# A helical minibinder against RimP

## The starting design and how it sits

The starting design is a 68-residue minibinder that lays two helices against strands and loops of ribosome maturation factor RimP, from Bacteroidota. All structures and binding outcomes here are computed, so experiments might show something different.

Target: MISKELVNQHIEEWINNKPFFLVDLNISTDLRIAIEIESVEGNVSIDDCADLSKHVESCLNTLDADFSLDVSSAGIGQPFKVFRQYQKHLGEAVDVRLKNGQKLTGTLLNCDEEKFCLSVQRKVKPEGAKRPKLVEQQECYTHEETVSVSSKIIF

Starting design: SRERRKEELLLLMRSRHEELNKEARVNFAVEALKYVILIEEDDLSDEELDNIERRVEEIFEKYKRLAQ

Backbone model:
Amino acid sequence: MISKELVNQHIEEWINNKPFFLVDLNISTDLRIAIEIESVEGNVSIDDCADLSKHVESCLNTLDADFSLDVSSAGIGQPFKVFRQYQKHLGEAVDVRLKNGQKLTGTLLNCDEEKFCLSVQRKVKPEGAKRPKLVEQQECYTHEETVSVSSKIIF
Amino acid sequence: SRERRKEELLLLMRSRHEELNKEARVNFAVEALKYVILIEEDDLSDEELDNIERRVEEIFEKYKRLAQ
């Protein structure tokens, strides 16, 4: 009766011509519906969330089913869940955790469906130098080898 | 205090980044990231923080000029 496809359809109706995109949609077996959205530019407001909630609720109330609905923005500093979040955050600092346990911070340079590339600062000790210095390097990682990428709140 | 100065400097960097157009933001972020790392990881003197502020402003003006 209430399915991800149906709820997604009503979300897309609301998004039409609005600067938002879906980040996550979860429906529990007891019909607790959780929707996360993000703005194409800037932030999602409380009013934006309330407006989407009102739209989806009005559409689902025509069905004979009890449900609960929660609409929120994607959390600041939370791992990216969809490719569109990578695109939004191009040129911004991100924190990355790799499956091999490595953690790094870099500037997100580009991304596609298989990988993303960062500008990172690596400590390198030049020949004859007394101590290491930070040197910019460009490094690419596959999504498959990555645990998480999240915005580093600074920029 | 020194911690307040570090916070003010990081806020300055964020403000400068936000003032730039999309292409300039990338270039600023690439060059400025080392200063974020230094501010967060090192015990810096007031003189060193002043030098970092000067360098951040130089990077900002560089990419602001190139964007126009």
């Amino acid at each position: 009766m209430i399915s991800k496809e149906l709820v997604n359809q009503h979300i897309e109706e609301w998004i039409n011509n609005k600067p938002f995109f879906l980040v996550d949609l979860n429906i529990s077996t007891d019909l607790r519906i959780a929707i996360e959205i993000e703005s194409v530019e800037g932030n999602v407001s409380i009013d934006d969330c309330a407006d989407l909630s009102k739209h989806v609720e009005s559409c689902l109330n025509t069905l004979d089913a009890d449900f609960s609905l929660d609409v929120s923005s994607a959390g600041i500093g939370q791992p990216f869940k969809v490719f569109r979040q990578y695109q939004k955050h191009l040129g911004e600092a991100v924190d990355v955790r790799l499956k091999n346990g490595q953690k790094l911070t870099g500037t997100l340079l580009n991304c596609d469906e298989e990988k993303f590339c960062l500008s990172v600062q690596r400590k390198v000790k030049p020949e004859g130098a007394k101590r290491p210095k930070l040197v910019e390097q460009q490094e690419c990682y596959t999504h498959e080898e990555t645990v998480s990428v999240s915005s580093k709140i600074i920029f | 205090s020194r911690e307040r100065r570090k916070e003010e400097l990081l806020l300055l960097m964020r403000s400068r980044h936000e003032e730039l157009n999309k292409e300039a933001r990338v270039n600023f972020a690439v060059e400025a990231l080392k200063y974020v790392i230094l501010i967060e990881e090192d015990d810096l003197s007031d003189e060193e923080l002043d030098n970092i502020e000067r360098r951040v402003e130089e990077i900002f003006e560089k990419y602001k000029r190139l964007a126009q």

Helix 2 supplies most of the interface. Binder V26 rests on target G91, while binder A29 and V30 meet target T107. Further along, binder L33, K34, I37 and L38 cover the surface around target Q121 and L134, and binder E40 forms a salt bridge with target K152. From helix 1, binder M13 leans on target F155, and binder R14 and H17 hydrogen-bond to the target backbone at I153 and G91, respectively.

## The two helices

Against the target, A29G+L38M makes for a far better predicted binder. Binder A29 presses against target T107 and F155, whereas glycine keeps only the backbone hydrogen bond to T107. Binder M38 just grazes target L134, on which the leucine rests. Removing the methyl group may let the helix settle closer, but neither change is tested alone. Both carry forward into the best design so far.

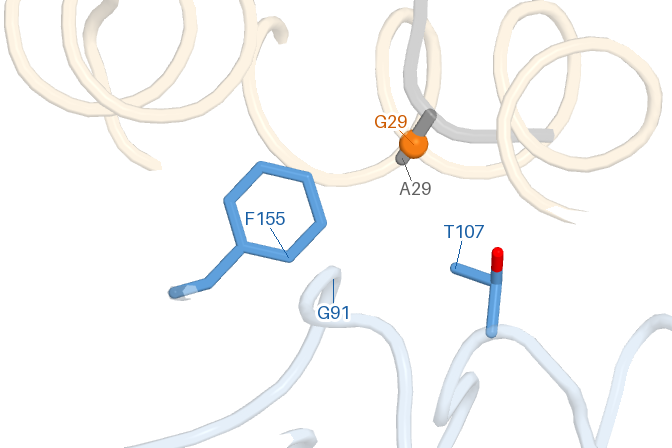
A29G beside target G91, T107 and F155, with the old side chain gray, the new residue orange and the target's residues blue. In every panel, a dashed line is a polar contact in that particular model; the text follows the consensus of the predictions, so the two can differ.

The predicted affinity of L11F comes out about even with the best design so far. This helix 1 leucine only brushes target I154, and phenylalanine finds no lasting contact, so there seems little to lose. Leucine stays.

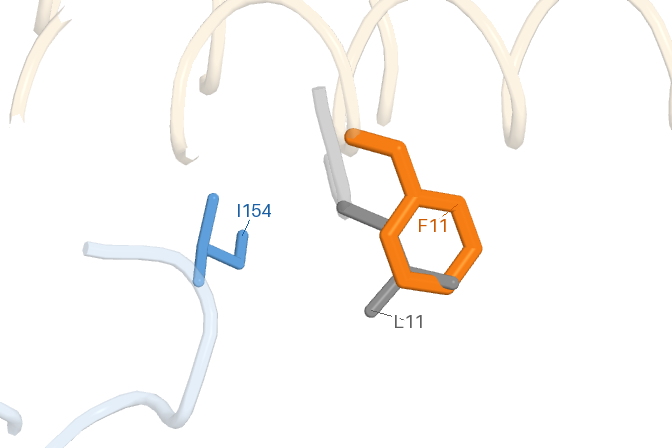
L11F beside target I154.

Following V30D+V36R, the modelled complex is far less stable. Binder V30 lies on target T107 and S119, and binder V36 on target F155, but the candidate cannot be placed reliably. Burying charges where small nonpolar side chains fit is a likely cost, though either change could be responsible.

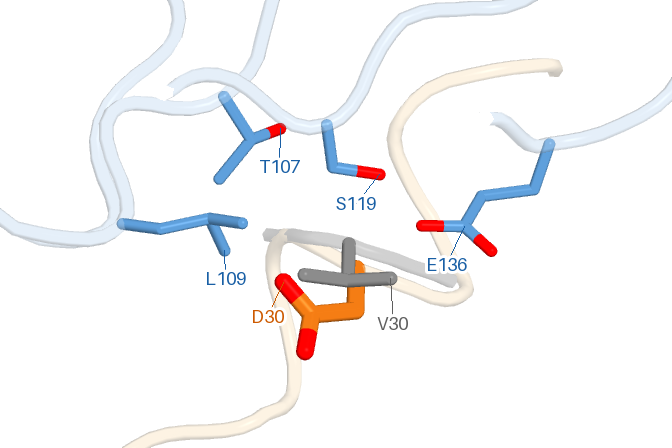
V30D laid onto the earlier design's pose, near target T107, L109, S119 and E136.

S15E versus the best design so far is roughly a tie in predicted binding. Neither serine nor glutamate engages the target steadily from this helix 1 position, which probably explains why the added charge matters little. The change is not kept.

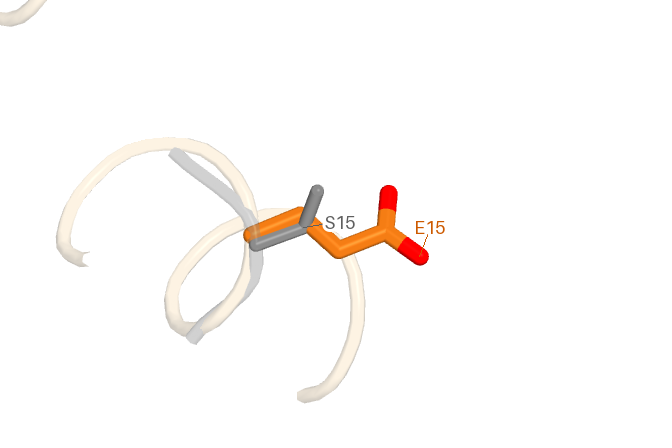
S15E, with no target residue close enough to be drawn.

Against the target, E40R is predicted to perform worse than the best design so far. Arginine touches target I154 and hydrogen-bonds to its backbone, but the salt bridge to target K152 disappears, as does the contact between binder L10 and target I154. The new interactions apparently do not repay those losses.

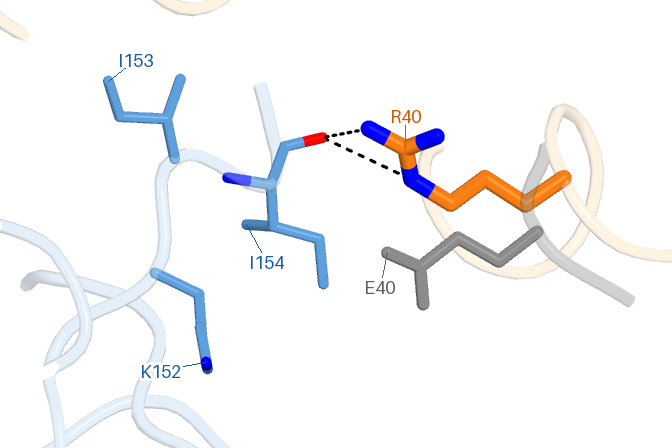
E40R beside target K152, I153 and I154.

## The middle of helix 2 and its surroundings

M13I+V30K makes for a much worse binder in the predictions. Binder M13 only skims target F155, while binder V30 sits against target T107 and S119. With both replaced, no dependable binding arrangement emerges. A long, charged lysine in the valine's place is a plausible cause, although M13I may contribute.

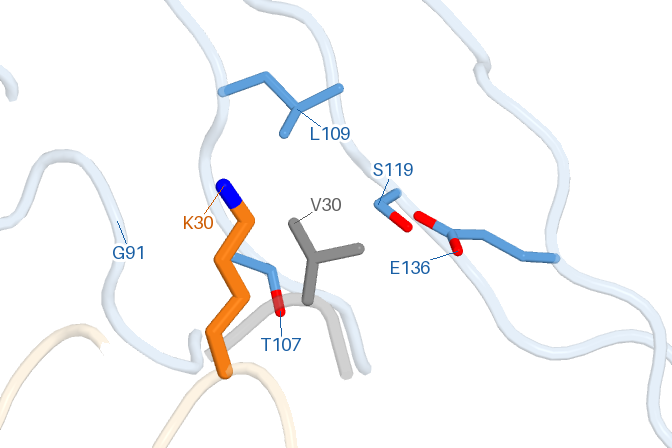
V30K near target T107, L109, S119 and E136.

The computed affinity of V30R+K34E falls far behind the best design so far. The candidate replaces the same valine and reverses the charge of binder K34, which lies along target Q121. Its position on the target is uncertain. Charges of either sign at binder position 30 now accompany large losses, though always alongside another change.

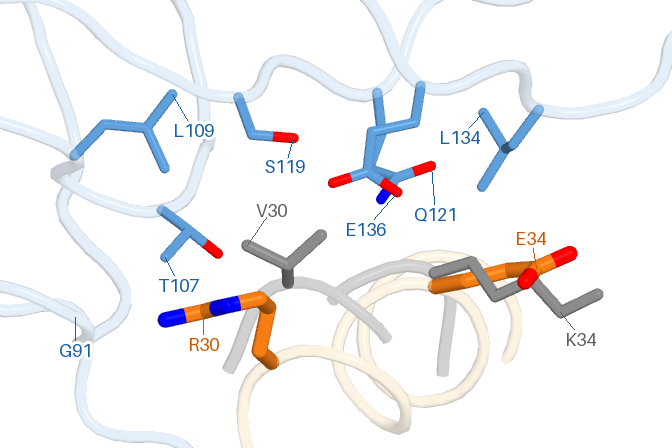
V30R+K34E near target T107, S119, Q121, L134 and E136.

Following K34Y, the complex is predicted to be less stable. Tyrosine keeps the lysine's contact with target Q121 and adds one with target L134. The contacts do not explain the loss, a reminder that touching more of the target need not improve a design.

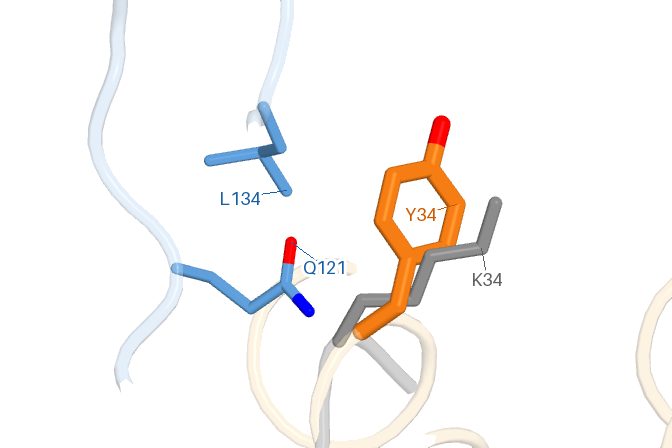
K34Y beside target Q121 and L134.

## Helix 2, from target G91 to the C-terminal tail

R25Q+G29K versus the best design so far gives a large predicted advantage to the existing design. Binder R25 forms a salt bridge with target E41, and the backbone of binder G29 bonds to target T107. The candidate has no well-defined placement. Glutamine removes the bridging charge and lysine may crowd the strand, but these effects cannot be separated.

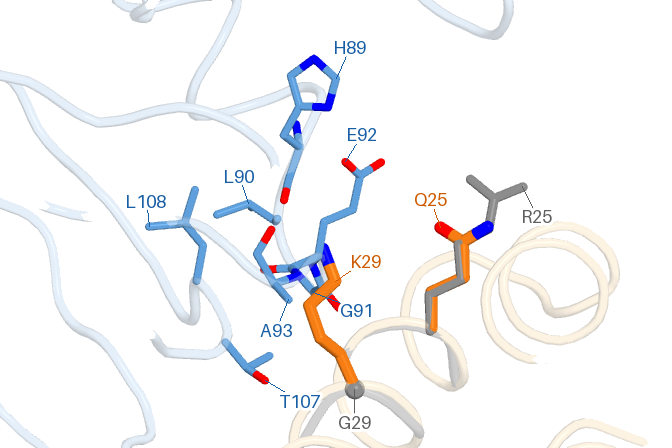
R25Q+G29K laid onto the earlier design's pose, near target G91, E92 and T107.

Against the target, V26K is expected to perform far worse than the best design so far. Valine rests on target G91, whereas the lysine candidate finds no convincing fit. A target glycine leaves its backbone exposed, a surface that probably suits a compact nonpolar group better than a long, charged one.

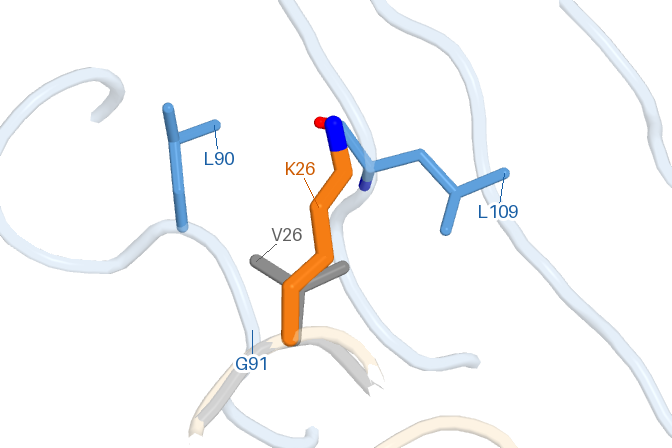
V26K laid onto the earlier design's pose, near target L90, G91 and L109.

V36N+E40D makes for a far weaker predicted binder. The original residues meet target F155 and K152, respectively, and the candidate's contacts cannot be assigned reliably. Asparagine may be too polar for the aromatic ring, and aspartate, though still negative, may be too short for the salt bridge. Either or both could matter.

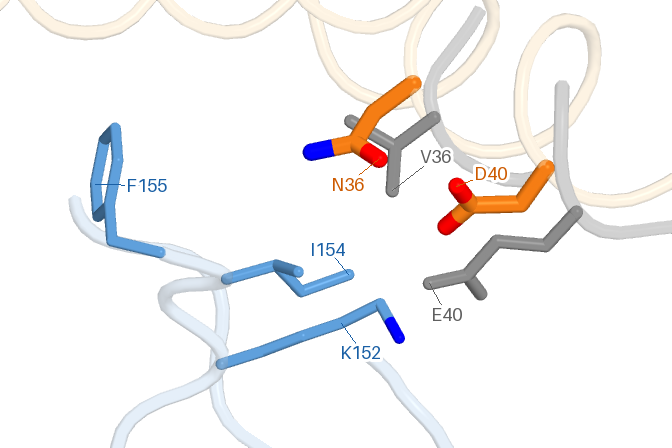
V36N+E40D near target K152, I154 and F155.

The modelled affinity of R25Q+L33Q comes out far behind the best design so far. Besides removing the arginine that pairs with target E41, it puts a polar amide where binder L33 nestles against target G106 and Q121. No clear binding mode remains. Lost nonpolar packing is a reasonable explanation, but L33Q is not isolated.

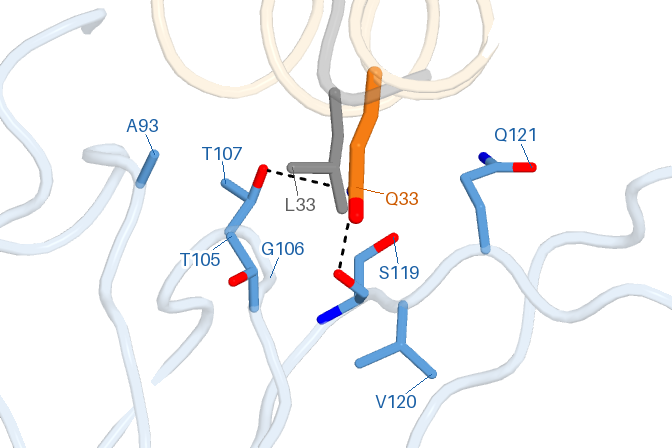
L33Q near target T105, G106, T107 and Q121.

Following I37E, the computed complex is much less stable. Isoleucine lies against target Q121, and the glutamate candidate has no trustworthy placement. Although glutamine has a polar tip, its methylene groups offer a nonpolar surface, which likely favors isoleucine over a carboxylate that must shed water to approach.

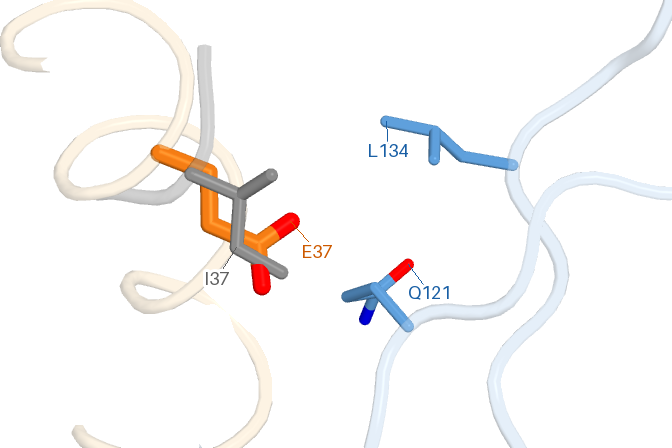
I37E beside target Q121 and L134.

Between K34I and the best design so far, predicted binding favors the existing design. Isoleucine gives up the contact with target Q121 and only grazes target L134. Since tyrosine also loses ground here, lysine's flexibility or charge may matter more than added hydrophobic surface.

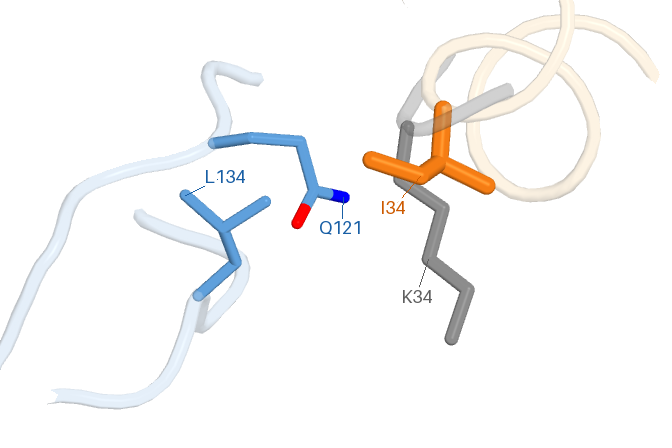
K34I beside target Q121 and L134.

## The two ends of helix 2

Against the target, R14I+G29D is predicted to perform far worse than the best design so far. Binder R14 leans on target F155 in that design, and binder G29 bonds to target T107. The candidate's position is unresolved. Aspartate may force bulk and charge into a narrow gap, though losing the arginine could also count.

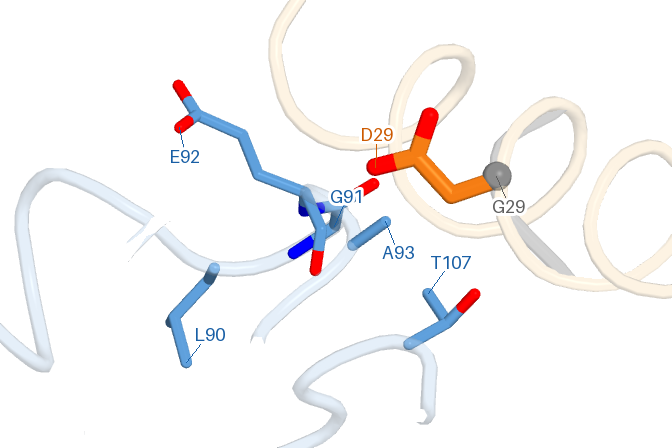
G29D laid onto the earlier design's pose, near target G91, E92, A93 and T107.

R25Y makes for a far better binder in the predictions. Arginine's salt bridge to target E41 gives way to a tyrosine that lies against target G91 and E92 and hydrogen-bonds to E92. Salt bridges compete with water, so a ring offering both packing and a hydrogen bond plausibly gains more. R25Y joins A29G+L38M in the best design so far.

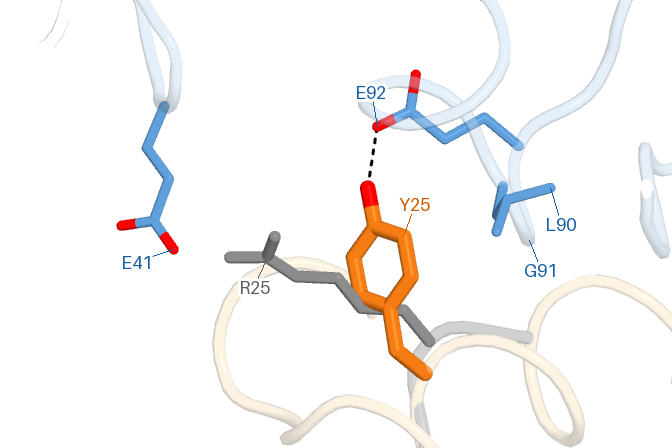
R25Y beside target E41, L90, G91 and E92.

The predicted affinity of G29L falls far behind this updated design. Glycine holds its backbone within hydrogen-bonding distance of target T107, while the leucine candidate cannot be positioned with any certainty. This single, uncharged change suggests that bulk alone disrupts the fit, consistent with the candidates carrying lysine or aspartate here.

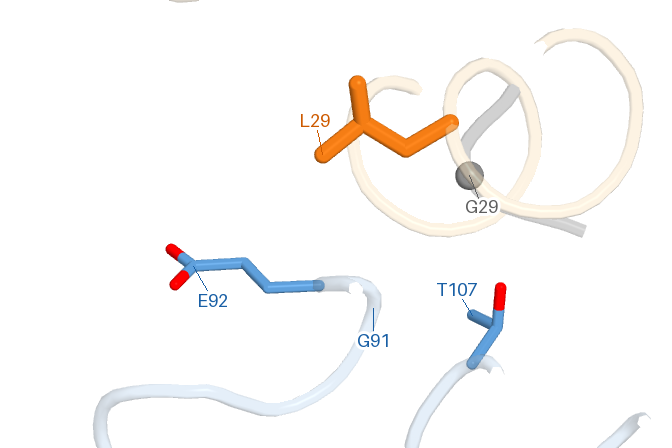
G29L laid onto the earlier design's pose, near target G91, E92 and T107.

Following D42E, the modelled complex is about equally stable. Binder D42, in the loop after helix 2, has no persistent target partner, while the longer glutamate reaches target R131 to form a salt bridge. Solvent exposure or loop mobility may offset that gain. Aspartate stays.

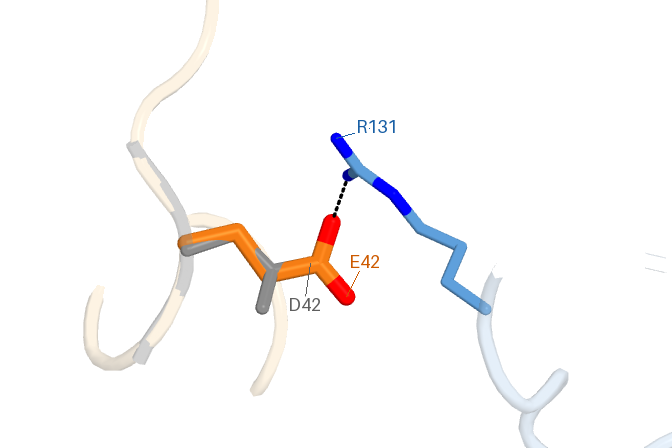
D42E beside target R131.

## The whole interface

The best design overall is R25Y+A29G+L38M. It is predicted to bind far better than the starting design, and its interface is modelled with confidence.

Final design: SRERRKEELLLLMRSRHEELNKEAYVNFGVEALKYVIMIEEDDLSDEELDNIERRVEEIFEKYKRLAQ

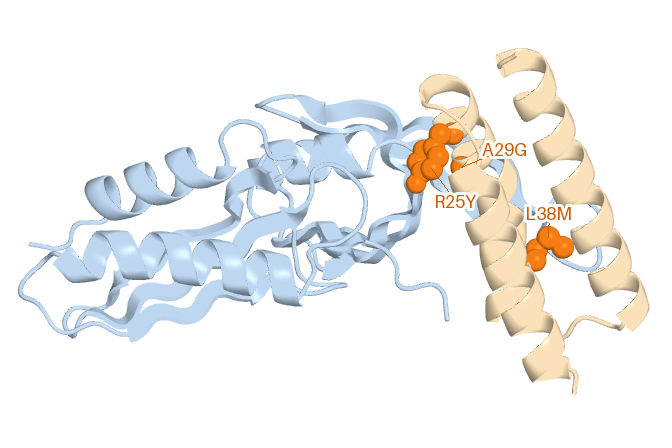
The final complex, with the target pale blue, the binder pale orange and the side chains that differ from the start as orange spheres.

The predictions favor a helix lying close against RimP's strands. At binder position 29 they favor glycine, with its backbone bonded to target T107. At binder position 25 they favor tyrosine over arginine, combining packing on target G91 and E92 with a hydrogen bond.

Nonpolar side chains carry much of the remaining interface: binder V26 on target G91, binder V30 on target T107, S119 and E136, and binder L33 and I37 around target Q121. Single changes support this preference at positions 26 and 37, while the evidence at 30, 33 and nearby V36 comes from paired changes. Lysine is preferred to tyrosine or isoleucine at binder position 34, and glutamate is favored at 40, opposite target K152. Helix 1 adds L10, L11 and H17, which meet target I154, F155 and G91, respectively. Binder M38 has no separately established benefit.

The predictions argue against bulk at binder position 29, charged or polar replacements for the nonpolar residues of this face, and charge reversal at 40. The changes tried at binder positions 11, 15 and 42 make little predicted difference, even when one adds a salt bridge.